Side-chain replacements in a minibinder against a ribonuclease P protein

The binder covers a surface of the ribonuclease P protein component from Hydrogenibacillus where an N-terminal helix lies beside a sheet, forming a hydrophobic patch bordered by lysines and arginines. All structures and outcomes here reflect a computer model's assessment of the interface, and none is a laboratory measurement.

Target sequence: MAVERLRKSDDFARVIENGRSVADGRLVLYYLRRDDGGPVRIGFSVGKKVGKAVVRNYYKRVLREIARKIADRFPPGVDVVVIARPSIRGSDFWAVDASFRRLAVRARLAEAAALFPPPGGPDG

Starting binder, 69 residues: NPEDAKLLEEADEVLDRAEKAIEQGDDGEADRLIAEAKELMDQVPDQDDSFYVRYHLLKVERARRLAAQ

Here is the predicted structure of the unmutated complex.
Amino acid sequence: MAVERLRKSDDFARVIENGRSVADGRLVLYYLRRDDGGPVRIGFSVGKKVGKAVVRNYYKRVLREIARKIADRFPPGVDVVVIARPSIRGSDFWAVDASFRRLAVRARLAEAAALFPPPGGPDG
Amino acid sequence: NPEDAKLLEEADEVLDRAEKAIEQGDDGEADRLIAEAKELMDQVPDQDDSFYVRYHLLKVERARRLAAQ
């Protein structure tokens, strides 16, 4: 199922006020189940402390791409708000990708085996 | 749009001041500044997601401090 964009202020408020969160040095994830079985919705926040507009747009694009790759593993009907912390500055794509995946596993939004498959492991 | 960018930059500066007011325990000032930032953001129909998220995080922090009084 395609991932939808979380856009409305009231939806952001609901996730932040009523959801749970996990964090590392680069990211904070807030998440909340809606119990409606609908699409996964993900919103992104990259503030001015991360950098100028071109830098902020880069990290928004990186986070959207990672979400596109992993969100089909998330439970249906979950809302997620992904917040870049200032220390994301200077991170390459792979560092951000690892952070996002680790936090998703910590939040129980996905299984570790699904997001971190062994390299060259058995195909079964 | 340059006018929209100026409004969002102004809103972000107002939120910086709101954050400082919260840290200093000046709750009335924090509430005024949070409301002012919302008024600025509401004038921009296609705004940066960070303004909605940051705005809500500060509202939650403000409410948490009020509940702890």
């Amino acid at each position: 199922m395609a991932v939808e964009r979380l856009r409305k202020s009231d939806d952001f408020a609901r996730v932040i006020e009523n959801g749970r969160s996990v964090a590392d040095g680069r990211l904070v994830l807030y998440y909340l189940r809606r119990d409606d079985g609908g699409p996964v919705r993900i919103g992104f926040s990259v503030g001015k402390k991360v950098g100028k507009a071109v830098v902020r747009n880069y990290y928004k694009r990186v986070l959207r791409e990672i979400a596109r790759k992993i969100a089909d593993r998330f439970p249906p009907g979950v809302d997620v708000v992904v917040i870049a912390r200032p220390s994301i500055r200077g991170s390459d794509f792979w560092a951000v990708d690892a952070s996002f995946r680790r936090l998703a596993v910590r939040a129980r939004l996905a299984e570790a085996a699904a997001l971190f498959p062994p390299p060259g492991g058995p195909d079964g | 749009n340059p006018e929209d960018a100026k409004l969002l930059e102004e809103a972000d500066e107002v939120l910086d001041r709101a954050e400082k007011a919260i840290e200093q325990g000046d709750d009335g000032e924090a509430d005024r500044l949070i409301a002012e930032a919302k008024e600025l953001m509401d004038q921009v129909p296609d705004q940066d997601d960070s303004f909605y998220v940051r705005y809500h995080l500060l509202k939650v922090e403000r409410a948490r401090r009020l509940a702890a009084q």

In the starting model, the binder's third helix lies across the patch, with Y52, V53, H56 and L57 contacting target residues that include S9, F12, I16 and Y30. The binder's D12 and D16, in its first helix, pair with target K48, and its loop residue D48 pairs with target K60.

The first design replaces D49→T in the binder's third helix and is predicted to stabilize the complex greatly. Aspartate forms a salt bridge with target R5 and packs against F12. Threonine instead hydrogen-bonds to the backbone of target R7 and S9 and rests on S9, while binder D48 switches from target K60 to R5. A small, neutral hydroxyl side chain probably fits closer to this stretch than a carboxylate can. T49 is carried forward in the best design so far.

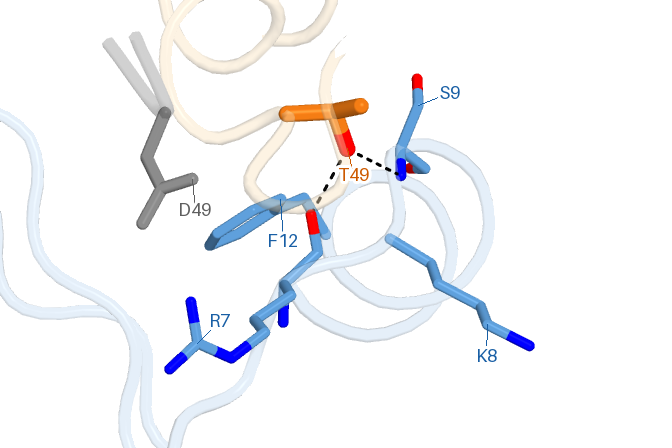
D49→T near target R7, K8, S9 and F12, with the old binder laid onto the new pose, the old side chain gray, the new one orange and target residues blue. These views use one predicted model apiece and draw its polar contacts as dashes; some don't hold up in repeat predictions, and the text doesn't count them.

With H56→E in the same helix, predicted binding is much weaker. Histidine hydrogen-bonds to both the side chain and backbone of target S9 and packs against F12 and A13, whereas the glutamate variant has no reliable placement. The site appears to need a ring that combines packing with hydrogen bonding.

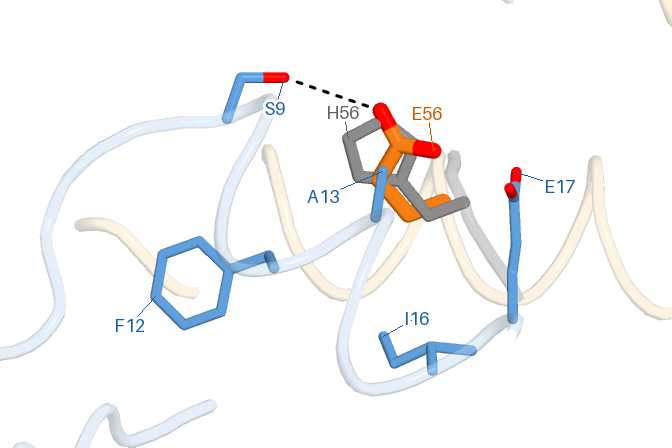
H56→E beside target S9, F12, A13, I16 and E17.

The calculation strongly disfavors D16→N in the binder's first helix. Asparagine is similar in size but uncharged, and the salt bridge to target K48 disappears with no lasting contact in its place. Binder T49 also loses its bonds to the target R7 backbone. The charge seems to help anchor the pose.

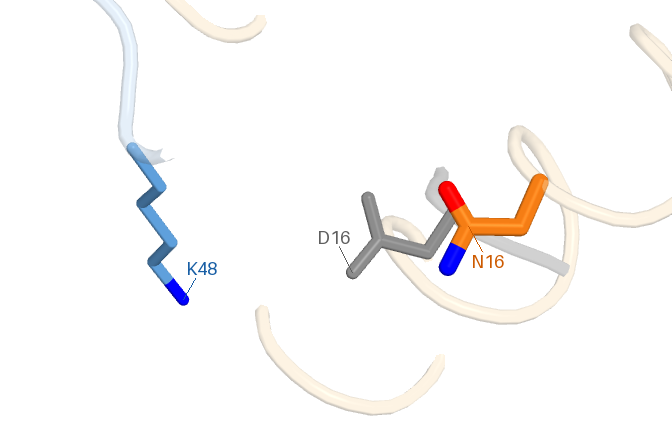
D16→N with target K48.

Y52→G, in the third helix, is computed to be highly unfavorable. Tyrosine rests against target S9, and with glycine the model cannot settle on a binding mode. Glycine removes that packing surface and may also loosen the helix.

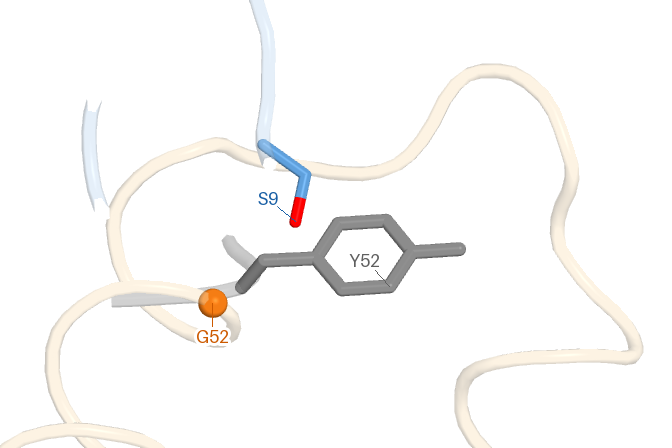
Y52→G with target S9.

In the binder's loop, D48→E is far inferior by the score. Aspartate pairs with target R5 and R7, but glutamate keeps no stable contact despite its identical charge. Neighboring T49 loses its bonds to the target backbone, and a new salt bridge from binder K59 to target E17 does not compensate. Side-chain length evidently matters here.

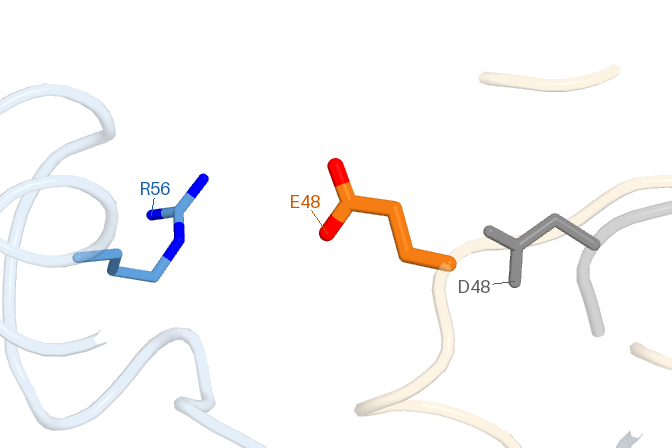
D48→E with target R56, the old binder laid onto the new pose.

D48→V is predicted to destabilize the complex severely. Valine cannot form aspartate's salt bridges to the target arginines, and no dependable pose emerges. A branched hydrocarbon is probably a poor match for this basic rim.

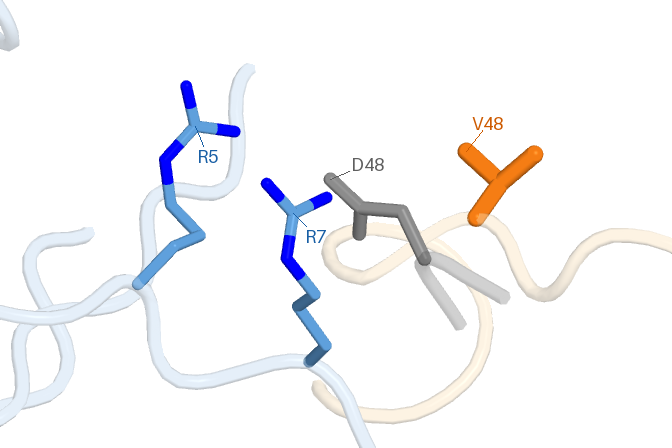
D48→V near target R5 and R7, the variant laid onto the earlier pose.

The replacement H56→T is heavily disfavored by the calculation, leaving the binder's position uncertain. Threonine can hydrogen-bond, but it is likely too short to reproduce histidine's bonds to target S9 while covering F12 and A13.

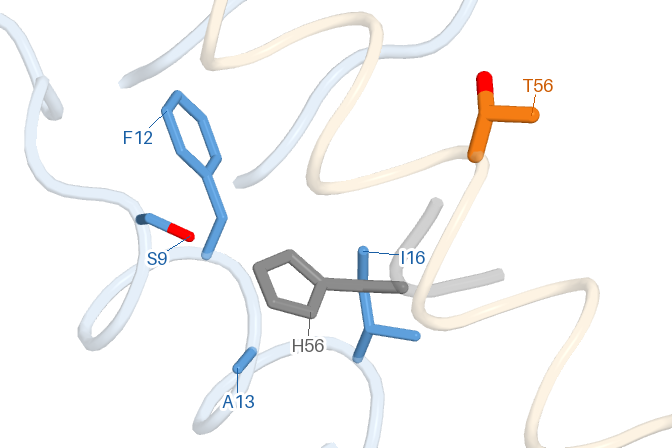
H56→T near target S9, F12, A13 and I16, the variant laid onto the earlier pose.

For Y52→L, predicted binding is weaker. Leucine retains tyrosine's contact with target S9 and adds F12, and binder S50 gains contacts with target S45 and V46. However, binder D48 loses target R5, and T49 loses the target R7 backbone. The cost may lie in this rearrangement more than in leucine's own packing.

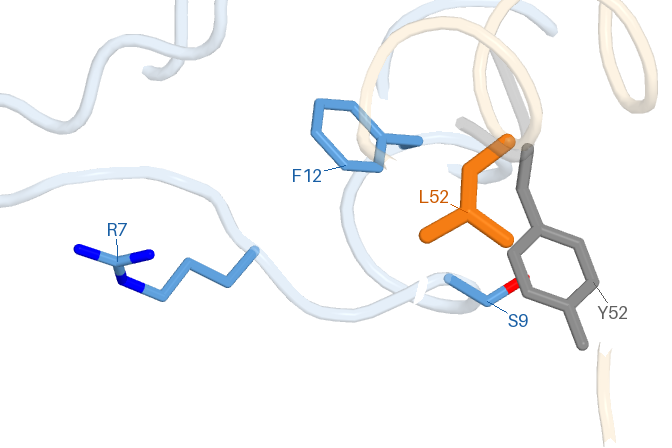
Y52→L beside target R7, S9 and F12.

D16→L is computed to be very unfavorable. The salt bridge to target K48 is no longer possible, and the complex is not placed with confidence. Both a polar and a hydrophobic neutral residue fare poorly here, which points to a need for the negative charge.

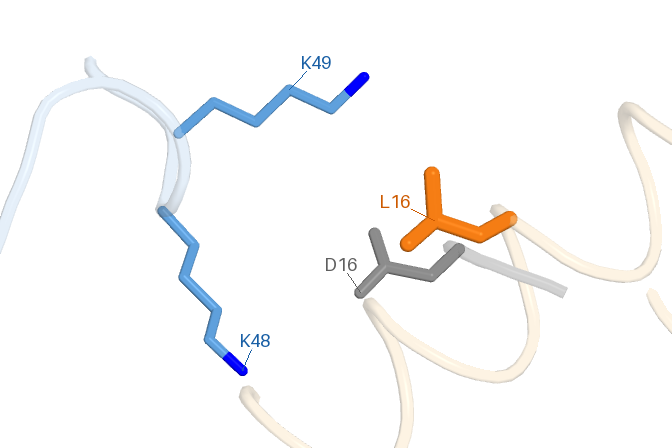
D16→L near target K48 and K49.

T49→E is inferior by the score. Glutamate gives up threonine's bonds to the target backbone for a salt bridge to R5 and packing on F12, while binder D48 returns to target K60. This resembles the starting arrangement and supports a preference for threonine over an acid. T49 remains.

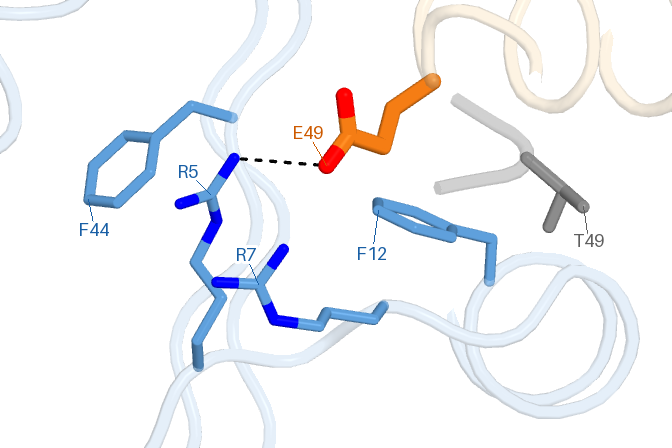
T49→E near target R5, R7, F12 and F44, the old binder laid onto the new pose.

The design with D48→W has much weaker predicted binding and no well-defined pose. A bulky, neutral ring replaces the carboxylate that pairs with target R5 and R7. Together with the glutamate and valine results, this suggests that the loop needs both shortness and charge.

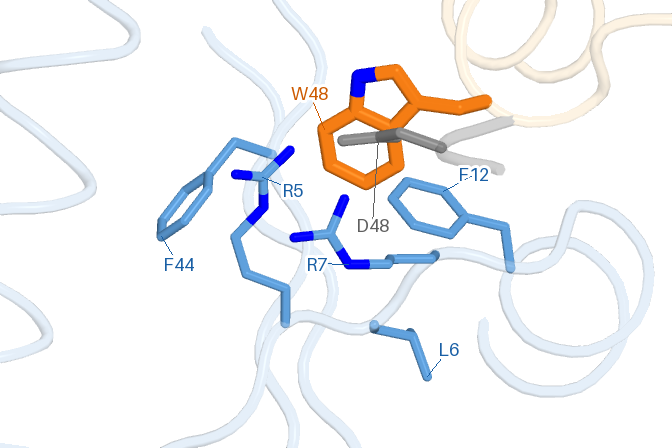
D48→W near target R5, L6, R7, F12 and F44.

Q47→I, one position earlier in the loop, is predicted to stabilize the complex. Glutamine only grazes target R7, and isoleucine has no persistent target contact, so direct contacts do not explain the gain. The loop may adopt a different shape: binder D48 moves from target R5 to K60, and T49 trades the target R7 backbone for that of F44 and packs on F12. The R7 bonds are therefore dispensable in this setting. The best design so far now carries I47 and T49.

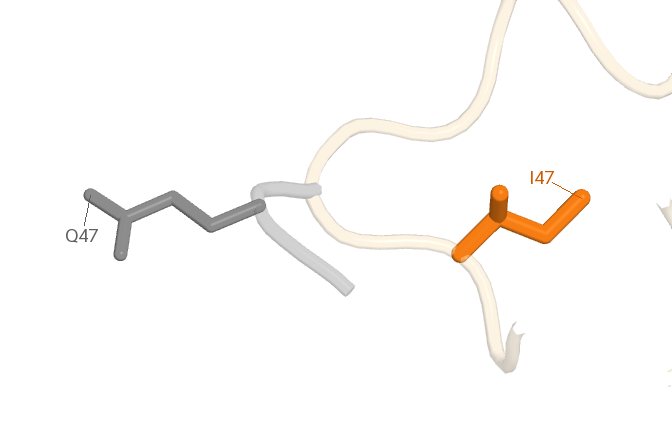
Q47→I, with the old binder laid onto the new pose and no target residue near enough to draw.

On this background, H56→K is predicted to destabilize the complex markedly, and the model finds no trustworthy arrangement. Lysine has length and a hydrogen-bond donor, but its flexible chain presumably cannot match the ring's fit against target S9, F12 and A13.

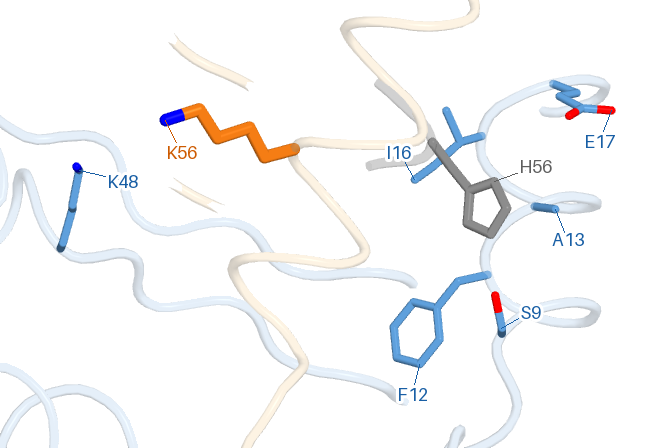
H56→K near target S9, F12, A13, I16, E17 and K48, the variant laid onto the earlier pose.

Y52→L, now alongside I47, leaves predicted binding essentially unchanged. Tyrosine packs on target K8, S9 and F12, and leucine keeps the latter two, while binder S50 loses contact with target S45. The binder's bonds to target R5 and the R7 backbone are already absent, which may explain why leucine is now tolerated. Y52 is retained.

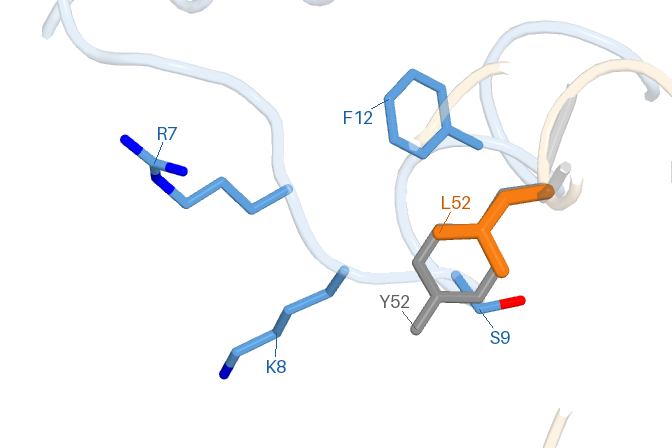
Y52→L in the I47 background, beside target R7, K8, S9 and F12.

V53→I, in the middle of the third helix, is strongly disfavored by the calculation. Valine sits against target F12, I16, S45 and I83. Isoleucine gains F44 and V81 but loses I16, and binder Y52 loses target K8. The extra carbon probably shifts the helix in an already snug site, so touching more residues brings no benefit.

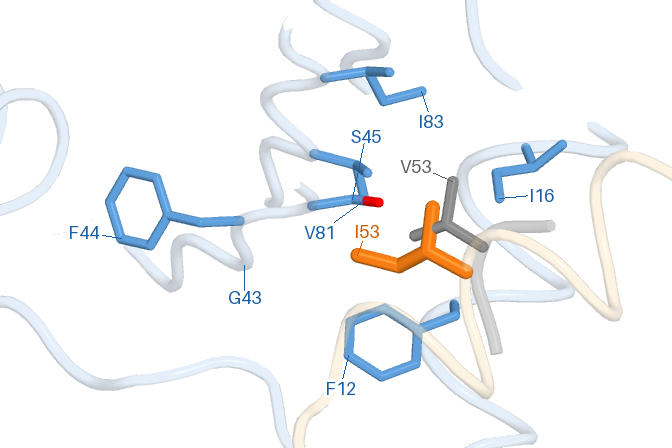
V53→I among target F12, I16, G43, F44, S45, V81 and I83.

S50→H, also in the third helix, is far inferior by the score. Serine packs against target S45, while the histidine variant cannot be positioned reliably. There is probably too little room for a ring against this strand.

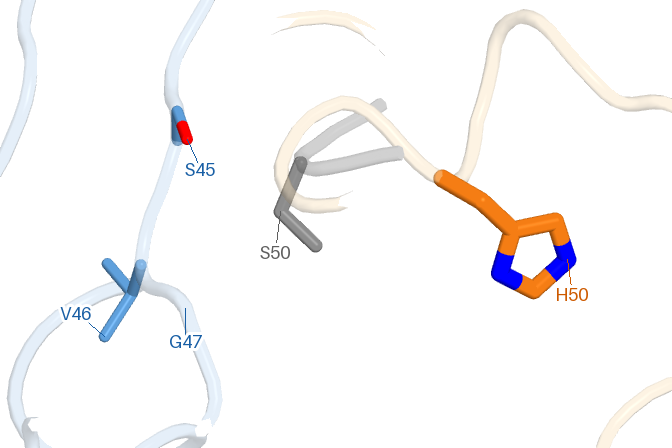
S50→H near target S45, V46 and G47, the variant laid onto the earlier pose.

The best design overall carries Q47→I and D49→T. It has a confidently modelled interface and much stronger predicted binding than the start.

Its sequence is: NPEDAKLLEEADEVLDRAEKAIEQGDDGEADRLIAEAKELMDQVPDIDTSFYVRYHLLKVERARRLAAQ

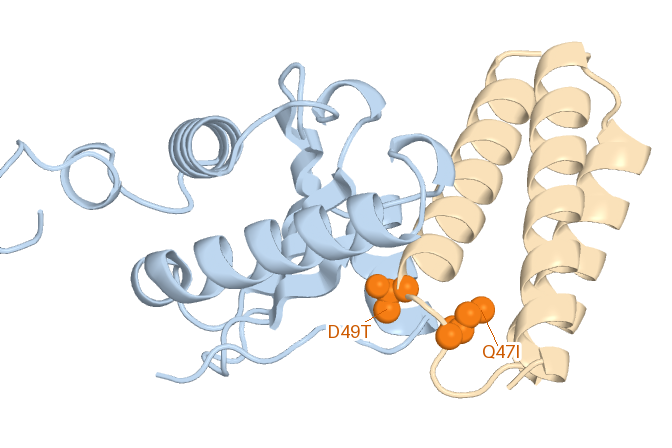
The final complex, with the target pale blue, the binder pale orange and the side chains changed from the start as orange spheres.

The predictions favor a binder whose third helix fits closely around target F12. Histidine at binder position 56 bonds to target S9, valine at 53 fills the hydrophobic patch, and serine at 50 lies against target S45. Position 52 needs a substantial packing side chain, with tyrosine accepted in both backgrounds and leucine only alongside I47. Threonine is preferred at 49, where it can bond to the target backbone, and isoleucine at 47 appears to help indirectly. Binder L57 and V60 extend the packing but are untested.

At the basic rim, the predictions favor aspartate at binder position 16, facing target K48, and at 48, facing target K60 or nearby arginines. They argue against neutralizing either acid, lengthening D48, placing an acid at 49, enlarging 50 or 53, introducing glycine at 52, or exchanging H56 for glutamate, threonine or lysine.